Placing a nanobody on a helix-and-loop site of a tetratricopeptide repeat protein

The most distinctive residue of this site is an arginine, a positive charge set among greasy neighbors on a helix. It belongs to a tetratricopeptide repeat-containing protein from Pedobacter. Such repeats are pairs of helices that often serve as docking surfaces for other proteins. The binder is a nanobody, and each chain is numbered sequentially from its first residue.

Target sequence: MKTVLLLLFVWLKIGTPDLSACRRLLDGSFGSEKVTGQFYGQLKDVDEDDAPVMLGFRAMSEFMMSKHLVNPFSRISHFNRGRRLLEAAIEKDHTSAELLFFRLAIQSNAPSLLRYSSNIREDKLNLICYLKTGANQPHADKELHKRIKYYLLVNPYCTGEEKTLIKTL

Starting nanobody sequence: QVQLVESGGGLVQPGGSLRLSCAASGFTVRDYDMYWVRQAPGKGPEWLSHMSPGSGSTKYTDSVKGRFTISRDNAKNTLYLQMNSLKPDDTAVYYCVALDLFFSERLYWGQGTQVTVSS

Backbone model:
């Protein structure tokens, strides 16, 4: 019994959190350097052979490292890796609402003059479409729906008219 | 075109003070993570101080904490480094650095200004 469990852990990436745990780690990482370290540490071995959404969470862990570090050389290394990983994940799954949500969140924080921001309108509109139609799916991800809805209601690139619509979804 | 121009370096005795200035053009200093970085002869670059965008929160590496003060003047689009209690180990070229994570994904460097601390 113990030997079989050890072999399963060798075949599985030990310590890789499930989707709900990843979302909790991401949320906690915004305000906590310690949680950011845990998030990064649990996801650093996720690669392009893993599910695209997990690669997206790894990308977010790199962005959160860049947010909390001070050393500018480390910050730019983590940010560039996060960007490359997130775009690779989106390339593998262009329709993932969670991945488009990640990109919208990162790009919406760019300074207005020189920005990684080319996808804001596209990602915003796709996420609004997701809110309109996602609840009709038999296995709808109700947690993701709430997370996207709540974020779009405070996003600076959503118009007042769009926010009025989003409230009804 | 992004440009950073440092000034105010020079020769100073140990225990002395200098104030470095960094005039920025092509971007708004308030909107970017700004740093002072130094490079001593034969050594790699060392970050010294950081000012966050917007709020202007500051952080310092341990070797300069309490002696150096970063500040900015948004009206002049200029960053400053007040350096007090200078030591011979502070001898280096000092650079103003802007971190651009979102568009060019790089560090923008000024030309540098020499600071020499010697008896």
């Amino acid at each position: 019994m113990k030997t079989v469990l050890l072999l399963l852990f060798v075949w599985l990436k030990i310590g890789t959190p499930d989707l709900s745990a990843c979302r909790r780690l991401l949320d906690g990482s915004f305000g906590s350097e310690k949680v950011t370290g845990q998030f990064y540490g649990q996801l650093k071995d996720v690669d392009e052979d893993d599910a695209p959404v997990m690669l997206g969470f790894r990308a977010m862990s790199e962005f959160m490292m860049s947010k909390h570090l001070v050393n500018p050389f480390s910050r730019i290394s983590h940010f560039n890796r996060g960007r490359r990983l997130l775009e690779a994940a989106i390339e593998k799954d262009h329709t993932s609402a969670e991945l488009l949500f990640f990109r919208l969140a990162i790009q919406s924080n760019a300074p207005s003059l020189l920005r990684y921001s080319s996808n804001i309108r596209e990602d915003k509109l796709n996420l609004i479409c997701y809110l309109k139609t996602g609840a009709n799916q038999p296995h709808a991800d109700k947690e993701l729906h709430k997370r996207i809805k709540y974020y779009l209601l405070v996003n600076p690139y959503c118009t007042g008219e769009e926010k009025t619509l989003i409230k009804t979804l | 075109q992004v440009q950073l121009v440092e000034s105010g370096g020079g020769l100073v005795q140990p225990g002395g003070s200098l104030r470095l200035s960094c005039a920025a053009s092509g971007f708004t200093v308030r909107d970017y993570d700004m740093y002072w970085v130094r490079q001593a002869p034969g050594k790699g670059p060392e970050w010294l101080s950081h000012m966050s965008p917007g709020s202007g929160s500051t952080k310092y590496t341990d070797s300069v904490k309490g002696r150096f003060t970063i500040s900015r003047d948004n009206a002049k689009n200029t960053l400053y480094l007040q350096m007090n209690s200078l030591k011979p180990d502070d001898t280096a070229v000092y650079y103003c650095v802007a971190l651009d994570l979102f568009f060019s994904e790089r560090l923008y460097w000024g030309q540098g200004t020499q600071v020499t601390v010697s008896s």

The arginine is target Arg75. Around it lie Pro72, Phe73, Ile76 and Phe79, also on helices, with Val70 and Asn71 in a nearby loop. Farther along are Asn80 and a second arginine, Arg83, and then a loop running from Ala110 to Leu114. In the starting model, the binder's CDR1 and CDR2 covered the Val70 and Arg75 side, while CDR3 reached toward Arg83 and the far loop. Both the complex structures and the verdicts on binding were computed from models, not measured. Each mutant was made from the current lead, which at first was the starting design.

1. The first mutant, D33I + R106A, was predicted to be very harmful, so the starting design remained the current lead. Binder Asp33, in CDR1, had formed a salt bridge with target Arg75, whereas binder Arg106, in CDR3, had only grazed Ile76. The mutant's binding pose was too uncertain for its new contacts to be read. Isoleucine carries no charge, so loss of the salt bridge probably contributed, though the two edits were not separated.

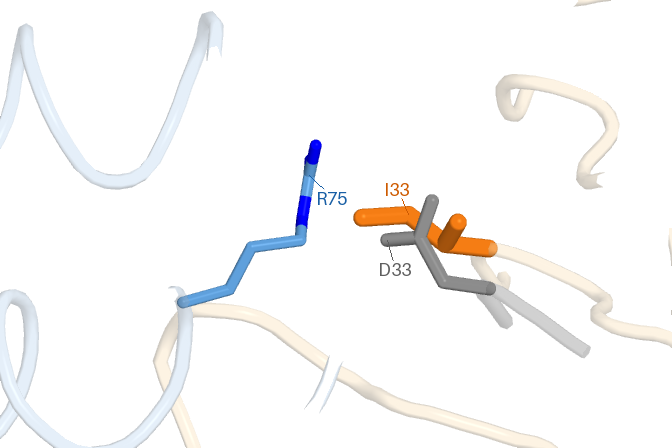
Close-up of D33I with target Arg75; the old side chain is gray, the new one orange and the target blue. In every panel, a dashed line is a polar contact in that particular model; only those that persist from model to model count as bonds in the text.

2. D33H + E105P was computed to be unfavorable, and the lead did not change. His33 still hydrogen-bonded to target Arg75 and packed against it, but the salt bridge was gone. In CDR3, Glu105 had paired its charge with target Arg83 and made a backbone hydrogen bond to Asn80. Pro105 instead packed against Ile76, Phe79 and Arg83. Each edit removed a negative charge that had faced an arginine, which may explain the loss.

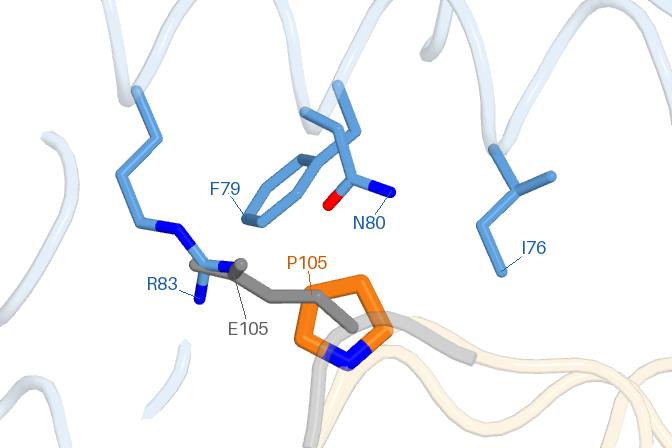
Close-up of E105P with target Ile76, Phe79, Asn80 and Arg83.

3. Y35R + F102Y was predicted to be very harmful and was not kept. Binder Tyr35, in CDR1, had used its side chain to hydrogen-bond to the backbone of target Val70 and to Arg75, while packing on Pro72. Phe102, in CDR3, had packed on Phe79, Asn109, Ala110, Pro111, Arg115 and Tyr116, and had shared a backbone-to-backbone hydrogen bond with Tyr116. No trustworthy pose emerged for the mutant. Arginine lacks tyrosine's aromatic ring, a plausible part of the cost.

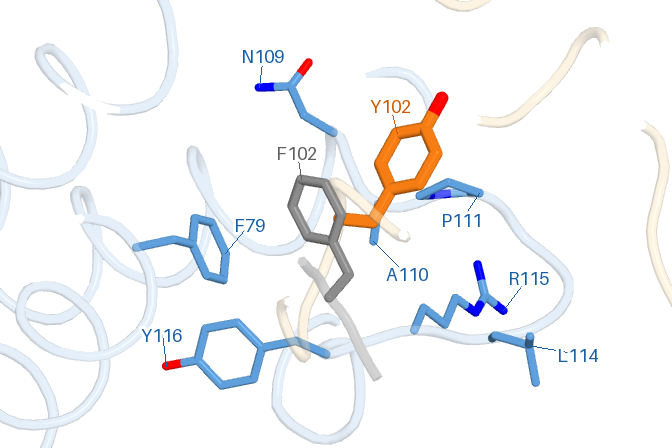
Close-up of F102Y, laid onto the earlier design's pose, with target Phe79, Asn109, Ala110, Pro111, Leu114, Arg115 and Tyr116.

4. Y35K + F102Y changed the same two positions, and it too was computed to be highly unfavorable; the starting design still led. The contacts at stake were those of Tyr35 with target Val70, Pro72 and Arg75, and those of Phe102 with the far loop. Again the predicted pose could not be relied on. Lysine, like arginine, offers no aromatic ring, but the shared F102Y edit keeps the blame from resting on position 35 alone.

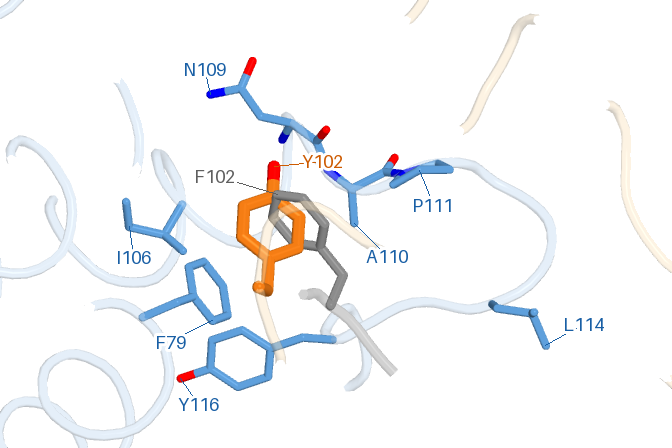
Close-up of F102Y, laid onto the earlier design's pose, with target Phe79, Ile106, Asn109, Ala110, Pro111, Leu114 and Tyr116.

5. F102Y + F103P was predicted to be helpful, and both edits were carried forward in a new current lead. Tyr102 packed on target Phe79, Arg83, Gln107 and Ala110, hydrogen-bonded to Gln107, and made a backbone hydrogen bond to Ser112. Phe103 had packed on Leu114 and Arg115; Pro103 instead made a backbone hydrogen bond to Arg83. Elsewhere, binder Tyr32 gained a hydrogen bond to the backbone of Ser112, Asp100 packed on Leu113, and Glu105 hydrogen-bonded to Asn80. Tyrosine's added polar group may have suited this mixed surface, but the credit is shared.

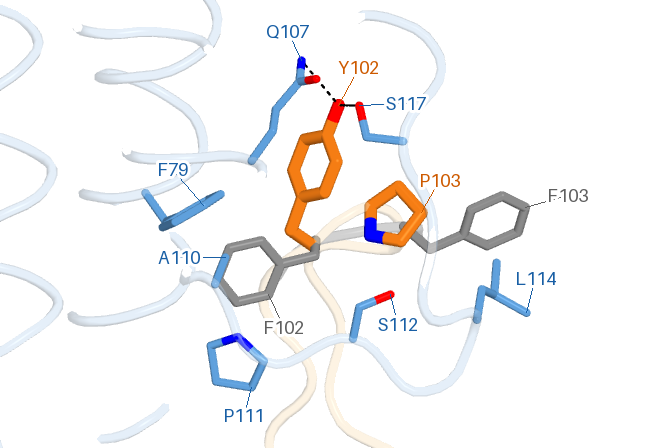
Close-up of F102Y + F103P with target Phe79, Gln107, Ala110, Pro111, Ser112, Leu114 and Ser117.

6. Y102Q + E105H was computed to be unfavorable, so the lead kept Tyr102 and Glu105. Gln102 hydrogen-bonded to the backbone of target Ile106 and held its backbone hydrogen bond to Ser112, but no longer packed on Phe79 or Arg83. His105 hydrogen-bonded to Arg83 in place of Glu105's salt bridge, and the hydrogen bond to Asn80 disappeared. Binder Asp100 and Tyr108 also lost their packing on Leu113. Glutamine's lack of an aromatic ring is one likely reason.

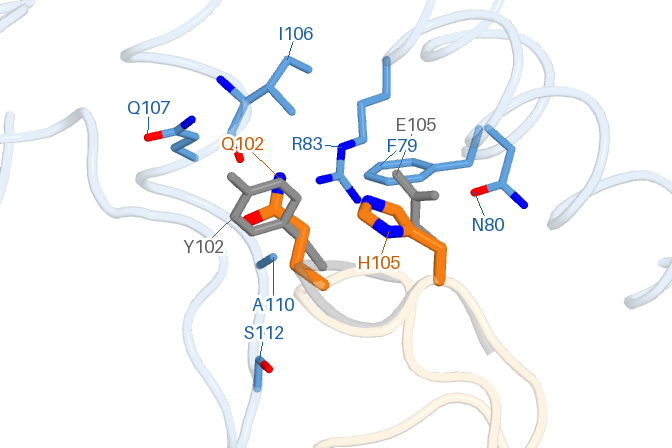
Close-up of Y102Q + E105H with target Phe79, Asn80, Arg83, Ile106, Gln107, Ala110 and Ser112.

7. L99Q + D100L + R106W + Y108V, all in CDR3, was predicted to be very harmful and was dropped. Leu99 had packed on target Arg75 and Ile76, Asp100 had hydrogen-bonded to the backbone of Leu113, and Tyr108 had packed on Leu113. Arg106 had made little contact. The mutant's pose was unreliable. A leucine side chain cannot hydrogen-bond as Asp100's did, which may have mattered, but four simultaneous edits cannot be untangled.

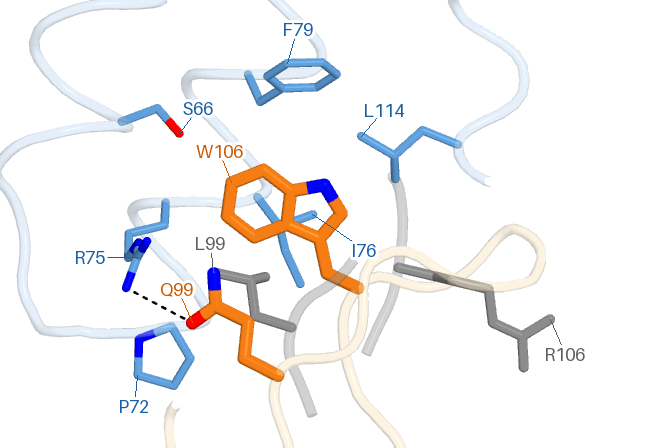
Close-up of L99Q + R106W with target Ser66, Pro72, Arg75, Ile76, Phe79 and Leu114.

8. D31E + Y102F + S104H + E105G was computed to be favorable, and all four edits entered the current lead. Position 31 had no steady target contact before or after. Phe102 packed on target Gln107, Ala110 and Tyr116 and shared a backbone-to-backbone hydrogen bond with Pro111, but gave up Tyr102's hydrogen bonds to Gln107 and Ser112. His104 hydrogen-bonded to Arg83 and packed on it, where Ser104 had done neither. Gly105 lost Glu105's salt bridge but made a backbone hydrogen bond to Asn80. The new histidine contacts perhaps made up for the missing charge.

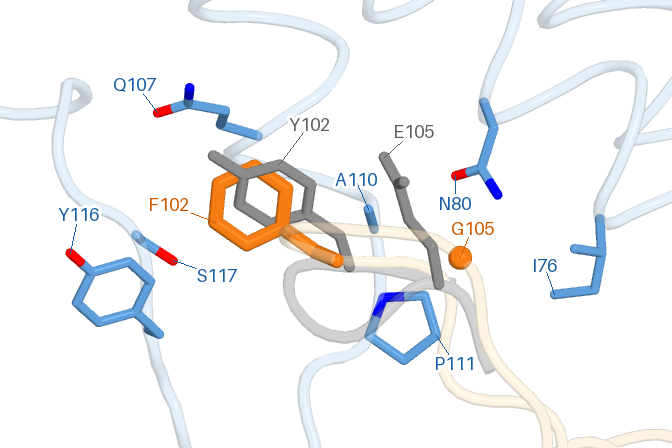
Close-up of Y102F + E105G with target Ile76, Asn80, Gln107, Ala110, Pro111, Tyr116 and Ser117.

9. Y32K + H104D + G105P was predicted to be harmful, leaving the lead unchanged. Tyr32 had packed on target Pro111, Ser112 and Leu113 and hydrogen-bonded to the loop's backbone; Lys32 touched nothing steadily. Asp104 formed a salt bridge with Arg83, but the packing of His104 was lost. Pro105 packed on Ile76, Phe79 and Asn80 without Gly105's backbone hydrogen bond. Lysine has no aromatic ring to cover the loop, and that loss may have outweighed the new salt bridge.

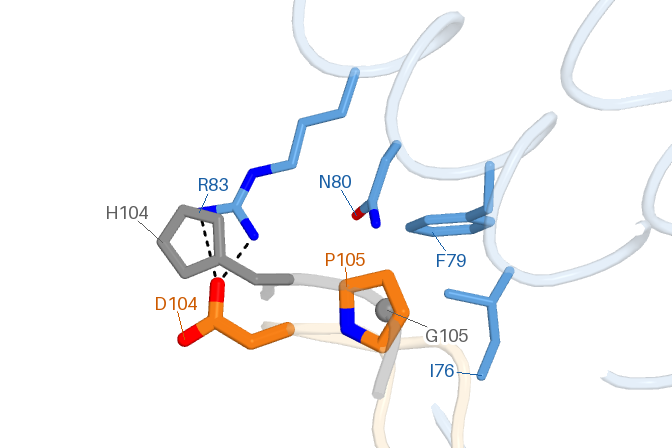
Close-up of H104D + G105P with target Ile76, Phe79, Asn80 and Arg83.

10. Y35E + K59H + F102S + R106V was computed to be highly unfavorable and was set aside. It altered Tyr35's contacts with target Val70, Pro72 and Arg75, Lys59's packing on Val70, and Phe102's packing on Gln107, Ala110 and Tyr116. Arg106 had barely met Ile76. The model settled on no dependable pose. Glutamate and serine both lack an aromatic ring, a probable weakness at positions 35 and 102, though the edits were not tested singly.

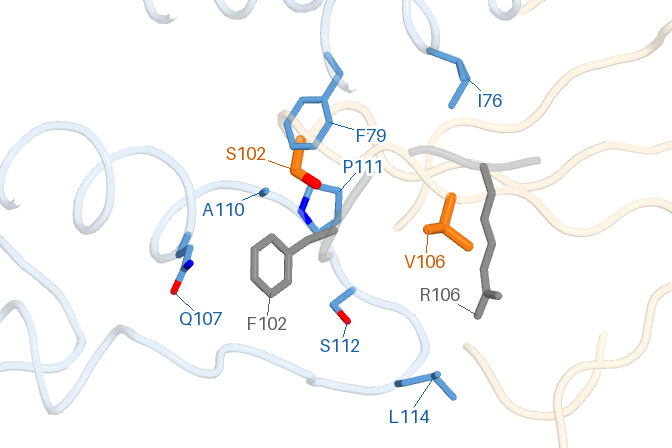
Close-up of F102S + R106V, laid onto the earlier design's pose, with target Ile76, Phe79, Gln107, Ala110, Pro111, Ser112 and Leu114.

11. D33K + F102G was predicted to be very harmful, and the lead stayed in place. Asp33's salt bridge with target Arg75 and Phe102's packing on Gln107, Ala110 and Tyr116 were both put at risk, and the resulting pose could not be trusted. Lysine would place a positive charge where a negative one had met Arg75, and glycine has no side chain to pack. Either edit may have been enough.

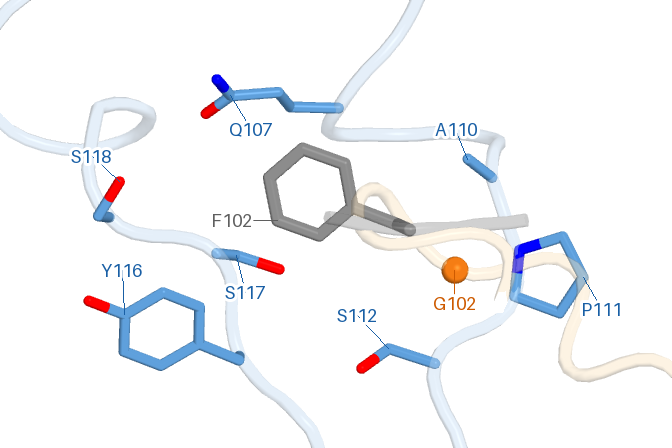
Close-up of F102G, laid onto the earlier design's pose, with target Gln107, Ala110, Pro111, Ser112, Tyr116, Ser117 and Ser118.

12. L101P + F102K was computed to be highly unfavorable and was not carried forward. Binder Leu101 had packed on target Phe79, next to Phe102 with its contacts on Gln107, Ala110 and Tyr116. The mutant's contacts could not be read with confidence. Lysine puts a charge where an aromatic ring had packed, a likely problem, but the part played by proline remains unknown.

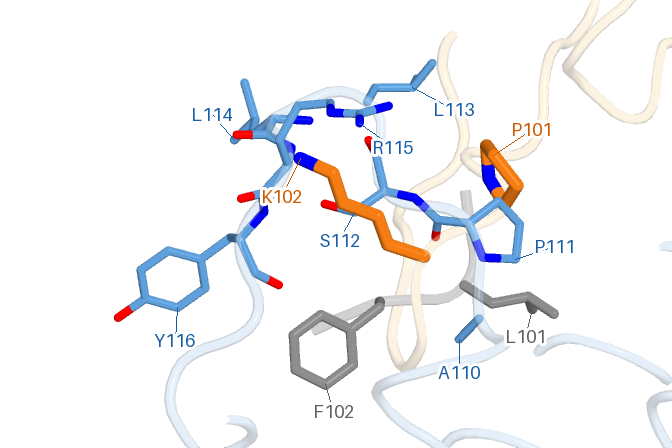
Close-up of L101P + F102K, laid onto the earlier design's pose, with target Ala110, Pro111, Ser112, Leu113, Leu114, Arg115 and Tyr116.

13. Y32R + G54Y + P103F + G105P was predicted to be harmful, so the lead was retained. Arg32 lost all of Tyr32's steady contacts with target Pro111, Ser112 and Leu113, while position 54, in CDR2, touched nothing steadily before or after. Phe103 packed on Arg115 but gave up Pro103's backbone hydrogen bond to Arg83. Pro105 packed on Phe79 and Asn80, again without the backbone hydrogen bond, and His104 lost Arg83. Losing Tyr32's aromatic ring probably hurt, among other changes.

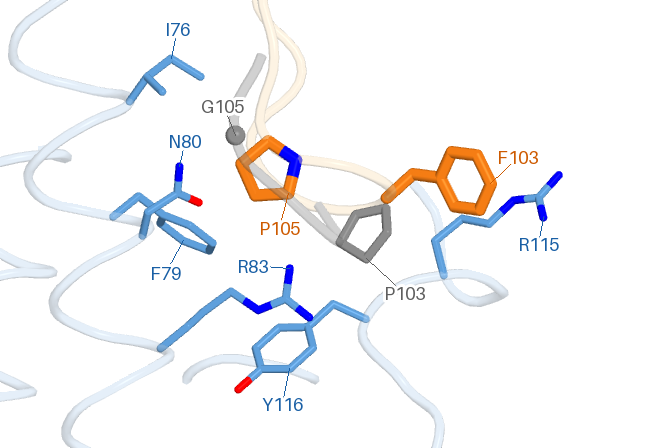
Close-up of P103F + G105P, with the old binder laid onto the new pose, showing target Ile76, Phe79, Asn80, Arg83, Arg115 and Tyr116.

14. F27Q + Y32H + D33N, all in CDR1, was computed to be highly unfavorable and was rejected. Phe27 had packed on target Leu113, Tyr32 had covered Pro111, Ser112 and Leu113, and Asp33 had held Arg75 by a salt bridge. The new pose was not dependable. Asparagine is close to aspartate in size but uncharged, so the missing charge may have contributed, together with the other two edits.

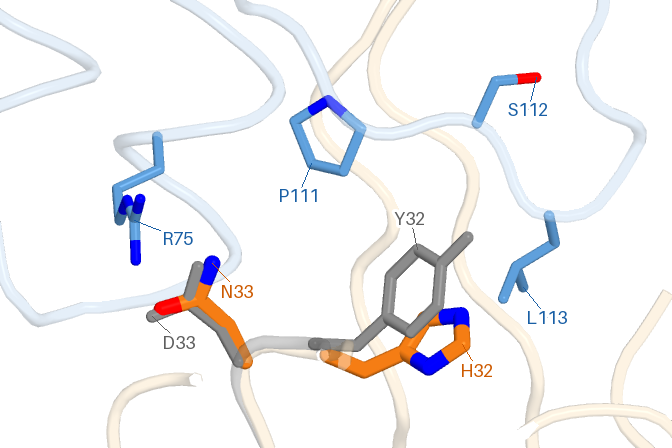
Close-up of Y32H + D33N, laid onto the earlier design's pose, with target Arg75, Pro111, Ser112 and Leu113.

15. E31Q + F102Y + G105A was predicted to be helpful, and all three edits were kept. Gln31 only skimmed target Pro111. Tyr102 packed on Phe79, Arg83, Ile106, Gln107, Ala110 and Tyr116, with backbone hydrogen bonds to Pro111 and Ser112. Ala105 held the backbone hydrogen bond to Asn80 and added packing on Ile76 and Phe79. Alanine's small greasy side chain, absent in glycine, may have helped, though Tyr102 changed at the same time.

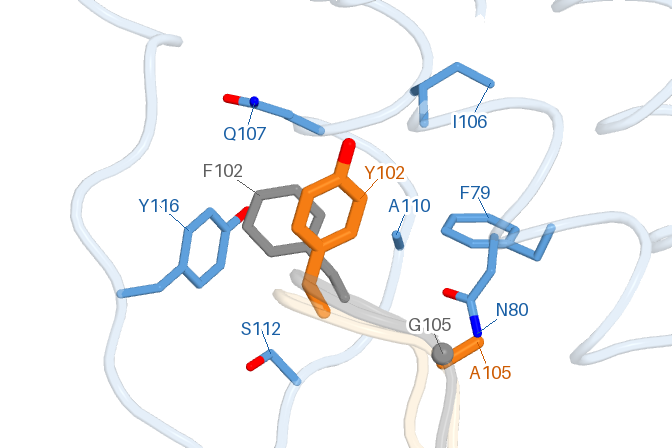
Close-up of F102Y + G105A with target Phe79, Asn80, Ile106, Gln107, Ala110, Ser112 and Tyr116.

That last mutant was the best design overall, and it was computed to be far more favorable than the start. Relative to the starting design it carries D31Q + F102Y + F103P + S104H + E105A. Whether it binds in reality is unknown.

Final nanobody sequence: QVQLVESGGGLVQPGGSLRLSCAASGFTVRQYDMYWVRQAPGKGPEWLSHMSPGSGSTKYTDSVKGRFTISRDNAKNTLYLQMNSLKPDDTAVYYCVALDLYPHARLYWGQGTQVTVSS

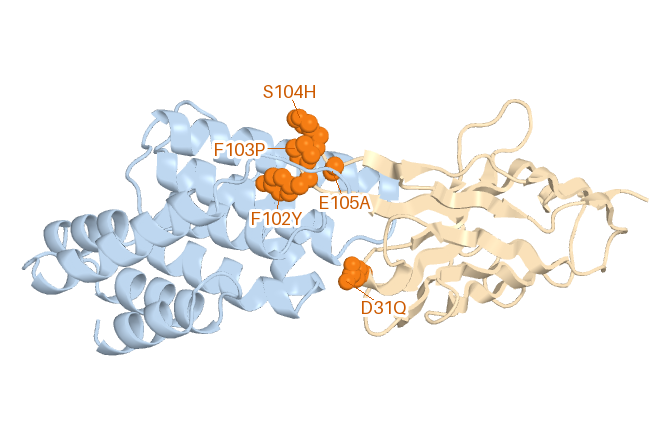
The whole final complex, with the target pale blue, the binder pale orange, and the side chains that differ from the start shown as orange spheres.

What does this target want from a binder? The predictions favor a negative charge at position 33 to meet target Arg75: isoleucine, histidine, lysine and asparagine all appeared in losing mutants. They favor tyrosine at 35, beside Val70, Pro72 and Arg75, and at 32, against the Pro111 to Leu113 loop. Position 102 favors an aromatic side chain. Both phenylalanine and tyrosine appeared in improved designs, while glutamine, serine, glycine and lysine did not.

Around Arg83 and Asn80, the favored set is proline at 103, histidine at 104 and a small residue at 105. Proline at 105 is best avoided: it lost in every mutant that carried it, even though it packed well, and each time the backbone hydrogen bond to Asn80 was missing. A new salt bridge to Arg83 from position 104 did not rescue its mutant either. Greasy residues at 27, 99 and 101, and Asp100 with its hydrogen bond to the Leu113 backbone, also seem worth keeping, on thinner evidence. Framework residues Pro45, Trp47 and Trp109 cover Val70 to Phe73 in the model but were never varied.

These edits nearly always came in groups, so each preference is a lead to test one change at a time, not a settled rule.